A single tryptophan, set in a loop beside an arginine and a proline, marks the binding site studied here on a rhodanese domain-containing protein from the Nectriaceae. Helices rich in leucine and glutamate supply much of the remaining surface.

The target, possibly one domain of a longer protein, had this sequence: MDALEYCTCFDEFAETSLLIELRQGALPLTKAERVSTLGEGGRTVAINDARNSQNLDTMTSAAPQDAPPWWTAFPEAQASCPRVEASEVAALLEKISAKGSDATRDFLLVDVRRTDWEGGTVSTSINLPAHTFYQTRPVIYQLCKQAGIRRVIFYCGSCGSRGPRCAGWMQDYLNEVGETGIRAEILAGGIKGWQKAYGGRLMDYYDEKIWAEQSK

The starting design was a three-helix minibinder of 70 residues: GSSRNSRFLKKLKLVQELIRKFSKYEGNDDKLFLAFKYEFRKNKGNPELYRLIVKVFKNLLKPQFRKRFR

Predicted starting complex, target first:
Amino acid sequence: MDALEYCTCFDEFAETSLLIELRQGALPLTKAERVSTLGEGGRTVAINDARNSQNLDTMTSAAPQDAPPWWTAFPEAQASCPRVEASEVAALLEKISAKGSDATRDFLLVDVRRTDWEGGTVSTSINLPAHTFYQTRPVIYQLCKQAGIRRVIFYCGSCGSRGPRCAGWMQDYLNEVGETGIRAEILAGGIKGWQKAYGGRLMDYYDEKIWAEQSK
Amino acid sequence: GSSRNSRFLKKLKLVQELIRKFSKYEGNDDKLFLAFKYEFRKNKGNPELYRLIVKVFKNLLKPQFRKRFR
């Protein structure tokens, strides 16, 4: 077996072992969740019956198709994160631009919207959708630490819920691992506040048509 | 420095791309494992990227699952 064949065989063995480990942890929670019903509805334990969902939920009269908010699958964020005004973030971006090719940055902008940033995103943002952010906190932290990032600034549409929640989750993780050199922050007003203050300035993928439609 | 900063910011962009690829199979474990297997095999010649793919995949699965690989 030459070196190439040996590497290929070794990689397949490692991959197989990893896939076995991952599938063991990824097994379905219960058969009821996969089968969707127990078939018999009515007064017994009927899992997918809309009436039972209304009777079991403490939520206000919502129909079963109004499933619990996606964030209820994760622990409640405990940390309260500082808000950063758009003018401060704009100044940070302008400082990097003024330094040119030698610029290093110690902040990261995270757009937590799920769609592909219709209308555009603040310049240099990465998109890490809120629905998957809780799970990815360890790898994001590791890379931020290695990059020398000290501020991780989250935002969504108006920063009423998704942005603050992701910032809190990030700060909770930072506290859990004893990290004191990085903090999570919230861009006040989100992308809507940014567009109102700056229009397309300091934005990537700006599309004026999207914003014109929203203003109507 | 500047080189280290830029290198790890590029890795953050790769995480964004991996999340986009894996997230479209949310709720379908079989397709998610196939997507992971494809990305894993595609990058087996790059140890650093291979480890990143494994970390992203483990992190995207349910929290209980992630604990089993620590």

All structures and outcomes were computed, with nothing measured in a laboratory. Each swap was made on, and compared with, the best design so far, called the template.

## Trial 1: F65I

Binder F65, in the loop after helix 3, rested on target G25 and A26. Its replacement by isoleucine was predicted to be harmless. I65 made no steady contact, suggesting that the ring had contributed little there. Like every neutral swap, it was not carried forward.

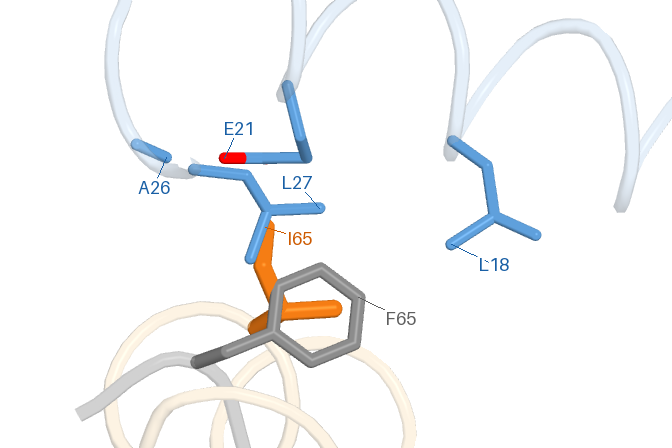
F65I near target L18, E21, A26 and L27, with the old binder laid onto the new pose, the old side chain gray, the new orange and target residues blue. Here and below, any dashes link polar atoms that lie close in one sampled model; the text follows the consensus of the predictions, so the two can differ.

## Trial 2: R51K

Binder R51, in helix 3, had no steady partner on the target. With lysine in its place, the predicted effect was neutral. K51 also found no partner and preserved the positive charge, which probably made the two interchangeable.

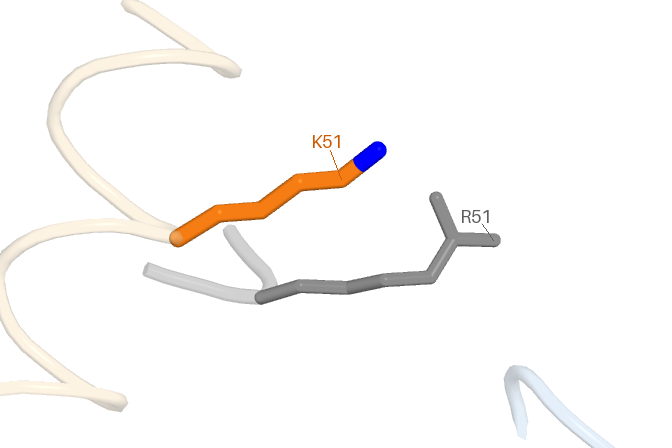
R51K, with no target residue close enough to draw.

## Trial 3: R66M

Methionine replaced binder R66, a loop residue that grazed target Q135 and P138. Predicted affinity was essentially unchanged. M66 held no lasting contact, so the arginine's charge appeared dispensable.

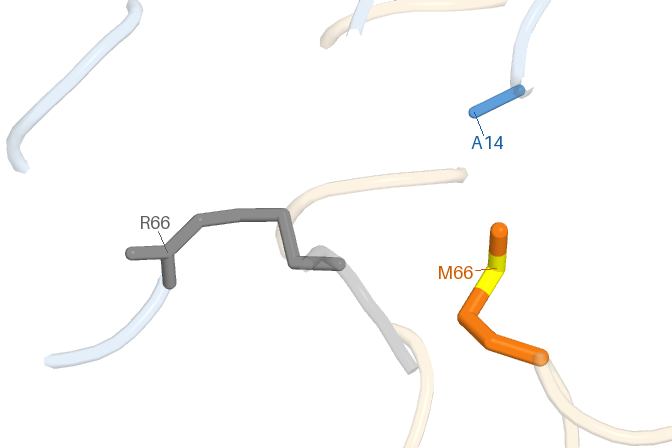
R66M near target A14, with the old binder laid onto the new pose.

## Trial 4: F33W

In helix 2, binder F33 lay against target L22. Enlarging it to tryptophan was predicted to be harmless. W33 settled on target L19 instead, plausibly trading one hydrophobic contact for an equivalent one.

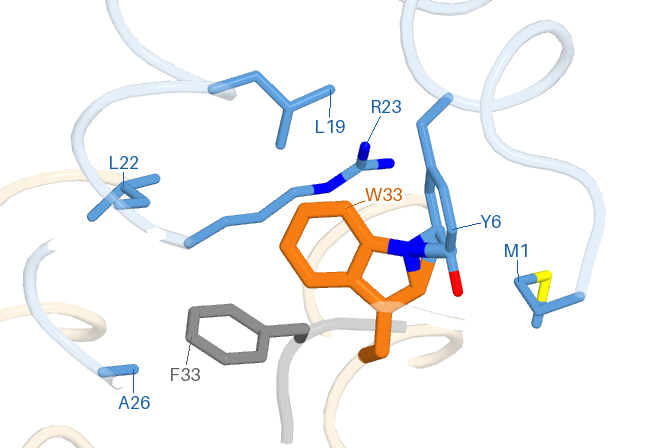
F33W among target M1, Y6, L19, L22, R23 and A26.

## Trial 5: L9I

Binder L9, in helix 1, leaned on target R105 and was changed to isoleucine. The predicted effect was neutral. I9 only brushed target R105, L108, A147 and I149, suggesting that close packing here was unnecessary.

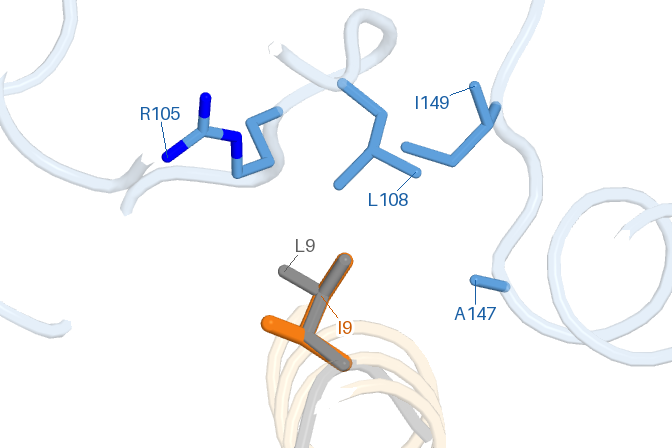
L9I near target R105, L108, A147 and I149, with the old binder laid onto the new pose.

## Trial 6: L60A

Alanine replaced binder L60, which packed from helix 3 against target T132 and T136. Predicted affinity decreased, and the swap was discarded. A60 had no steady contact, and the binder adopted a different pose. Leucine's fit against the threonines had probably helped to position it.

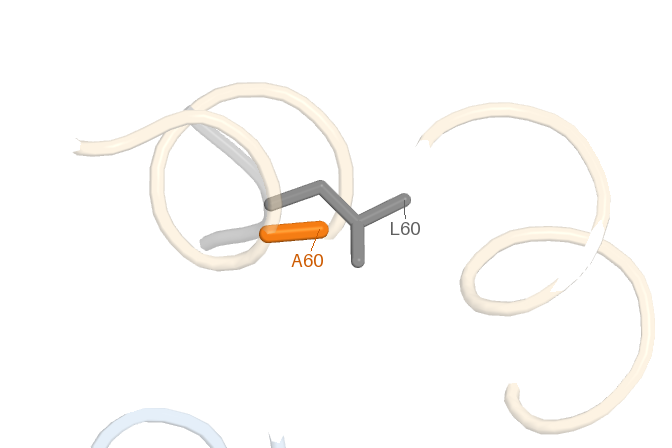
L60A, with the old binder laid onto the new pose and no target residue close enough to draw.

## Trial 7: L12V

Binder L12, in helix 1, sat among target L108, I140 and L143. Shortening it to valine was predicted to be harmless. V12 touched target I126 and L143, while binder F8 gained target L108, C144 and I149. This hydrophobic patch apparently accepted a smaller nonpolar residue by repacking.

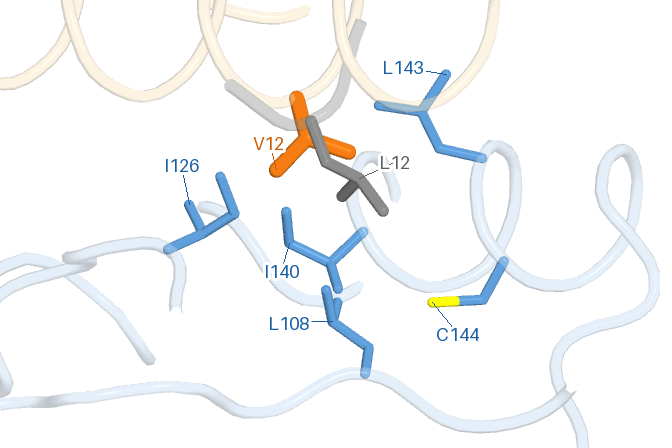
L12V among target L108, I126, I140, L143 and C144.

## Trial 8: L12K

The same binder leucine, in contact with target L108, I140 and L143, next became lysine. The predicted effect was strongly negative, and the swap was rejected. No reliable pose emerged, so new contacts could not be assigned. The cost of burying a charge among nonpolar side chains was the likely cause.

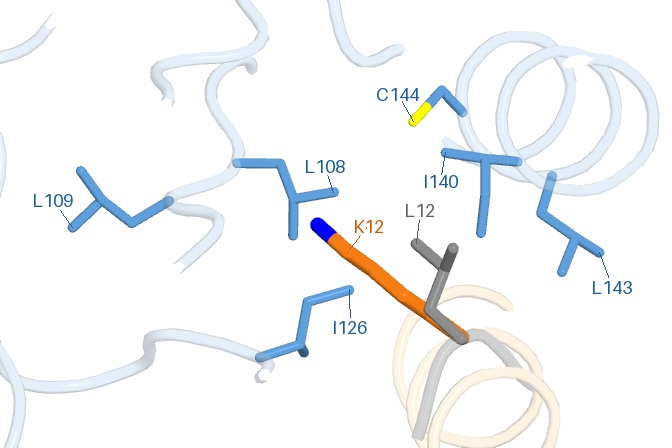
L12K laid onto the earlier design's pose, among target L108, L109, I126, I140, L143 and C144.

## Trial 9: K11M

Binder K11, in helix 1, lay along target L143 and was exchanged for methionine. Predicted affinity held steady. M11 kept the contact, which presumably relied on the nonpolar stem of either side chain.

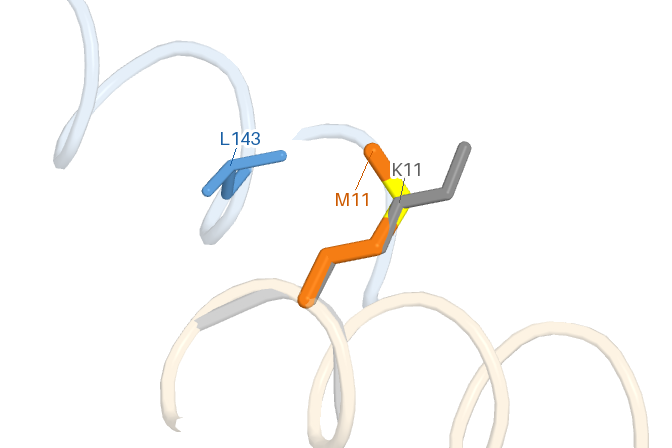
K11M beside target L143, with the old binder laid onto the new pose.

## Trial 10: L60S

Serine was tried in place of binder L60, the partner of target T132 and T136. It was predicted to be harmful and was dropped. S60 made no steady contact. Although serine can hydrogen-bond to threonine, it probably lacked the reach and bulk needed here.

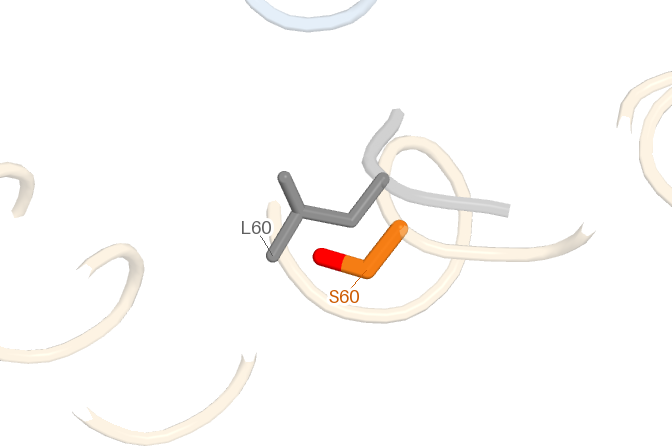
L60S, with the old binder laid onto the new pose and no target residue close enough to draw.

## Trial 11: L60I

Binder L60, packed on target T132 and T136, was changed to its isomer isoleucine. Predicted affinity decreased, and leucine stayed. I60 touched target Q135 and T136 but missed T132, while binder R4 and N5 lost hydrogen bonds to the target backbone. Taken with alanine and serine, this suggested that leucine's shape mattered beyond its hydrophobicity.

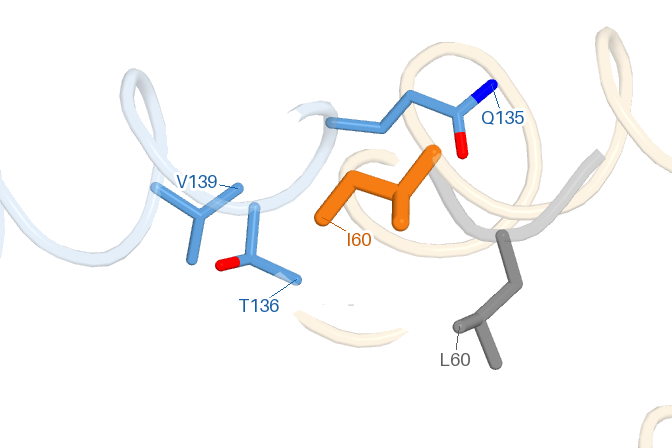
L60I near target Q135, T136 and V139, with the old binder laid onto the new pose.

## Trial 12: L52M

Methionine replaced binder L52, a helix 3 residue in faint contact with target V139 and L143. The swap was predicted to be very harmful and was set aside. M52 had no steady partner, and binder L9, F33 and R41 lost contacts. These changes did not explain so large an effect, since similar losses had been tolerated before.

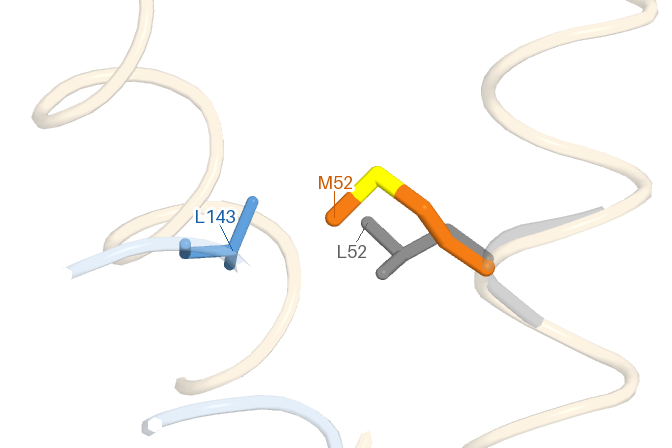
L52M near target L143, with the old binder laid onto the new pose.

## Trial 13: S23D

Binder S23, in helix 1, scarcely reached target T132 and was changed to aspartate. The predicted effect was positive, and this design became the template. D23 packed against target R114 and formed a salt bridge with it. As the pose shifted, binder F22 gained target T132 and binder F8 gained target C144 and I149, although binder R4 and N5 lost contacts. Pairing a carboxylate with the loop arginine was the likeliest source of the gain.

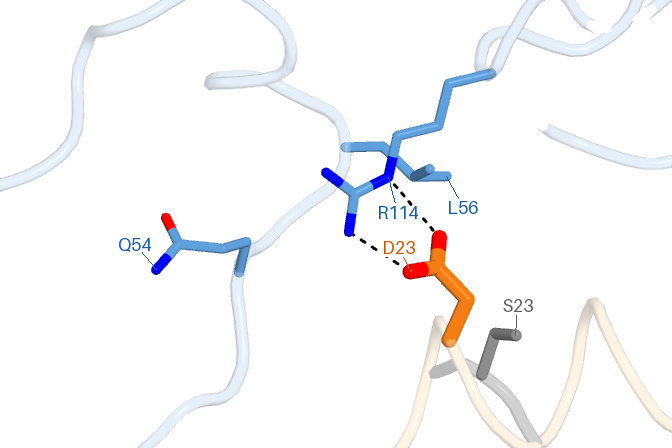
S23D near target Q54, L56 and R114.

## Trial 14: R51K

On the template carrying D23, binder R51 still lacked a steady partner, and lysine was tried again. Predicted affinity stayed level. K51 likewise made no steady contact, consistent with either basic residue serving.

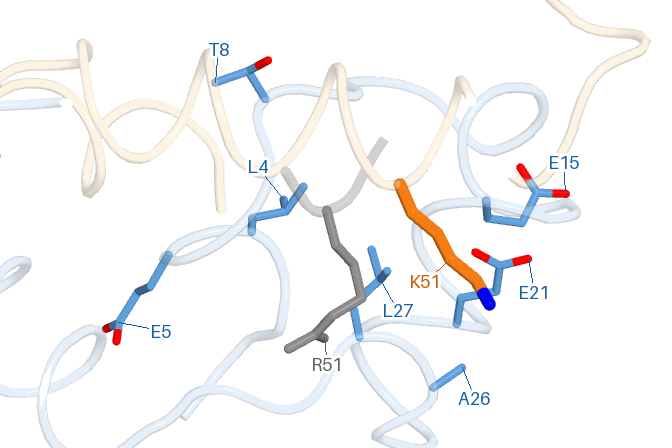
R51K with target L4, E5, T8, E15, E21, A26 and L27.

## Trial 15: L9I

Binder L9, which now had no lasting target contact, again became isoleucine. The swap was predicted to be harmless. I9 packed on target R105 and I149, but in a different pose, where other changes may have offset those contacts.

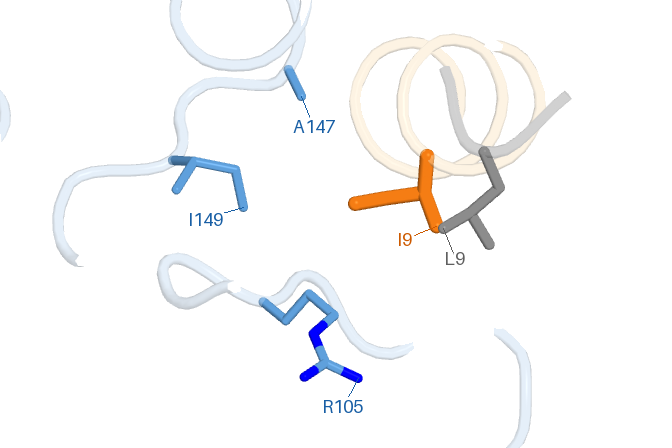
L9I near target R105, A147 and I149, with the old binder laid onto the new pose.

## Trial 16: F33I

Isoleucine replaced binder F33, still resting on target L22. The predicted effect was neutral. I33 made no steady contact, which, together with the tryptophan result, suggested that little depended on this side chain.

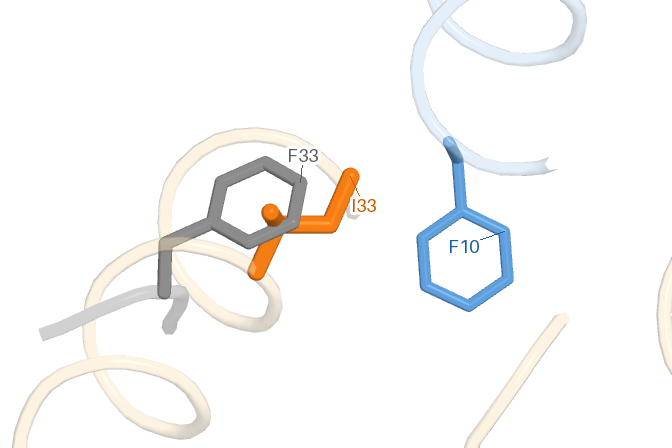
F33I near target F10, with the old binder laid onto the new pose.

## Trial 17: D30E

Binder D30, in helix 2, had no steady target contact and was lengthened to glutamate. Predicted affinity remained about the same. E30 just reached target R23, probably too loosely for the opposite charges to help.

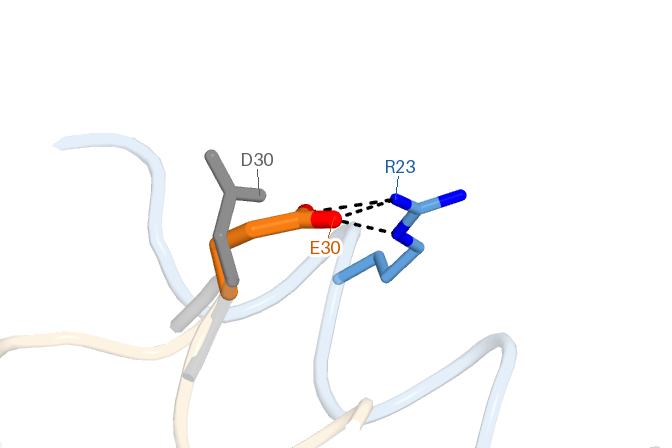
D30E near target R23, with the old binder laid onto the new pose.

## Trial 18: I19N

Binder I19, in helix 1, packed against target T132 and T136. Asparagine in its place was predicted to be helpful and was kept. N19 hydrogen-bonded to both threonines and packed on target L128 and T136. In the shifted pose, binder R20 and D23 reached target P129 and binder Y50 hydrogen-bonded to target E15, while a few other contacts lapsed. The amide probably satisfied hydroxyl groups that isoleucine could only cover.

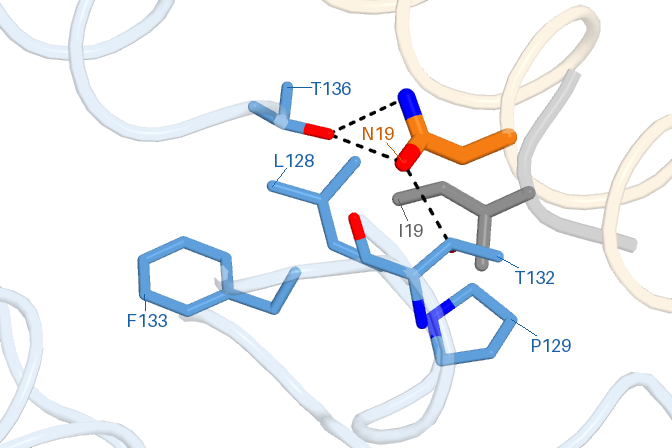
I19N among target L128, P129, T132, F133 and T136.

## What the predictions favored

The best design combined S23D and I19N, with a confidently modelled interface and a predicted affinity far above that of the starting design.

Its sequence was: GSSRNSRFLKKLKLVQELNRKFDKYEGNDDKLFLAFKYEFRKNKGNPELYRLIVKVFKNLLKPQFRKRFR

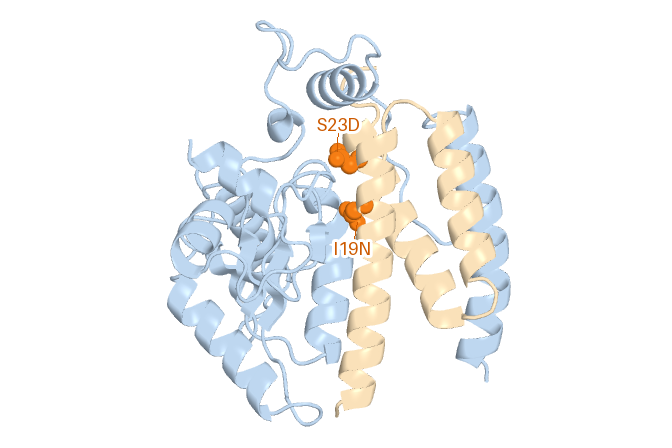
The final complex, with the target pale blue, the binder pale orange and side chains that differ from the start as orange spheres.

Binder helix 1 ran from a hydrophobic patch to a polar one. Binder F8 lay on target L143, A147 and I149, and binder L12 on target L108 and I126. Further along, binder Q16 and R20 hydrogen-bonded to target N127, with R20 also resting on the site's tryptophan, W117. Binder helices 2 and 3 covered target E15, L18 and L22, and binder D30 formed a salt bridge with target R23. Many of these contacts were never tested by a swap.

The predictions favored an aspartate at binder position 23, facing target R114, and an asparagine at binder position 19, bonding to target T132 and T136. They also favored leucine at binder position 60, beside target T132, and a nonpolar residue, leucine or valine, at binder position 12. Binder positions 9, 11, 30, 33, 51, 65 and 66 tolerated the swaps tried without gaining from them. The changes to avoid, by these predictions, were lysine at binder position 12, methionine at 52, and alanine, serine or even isoleucine at 60.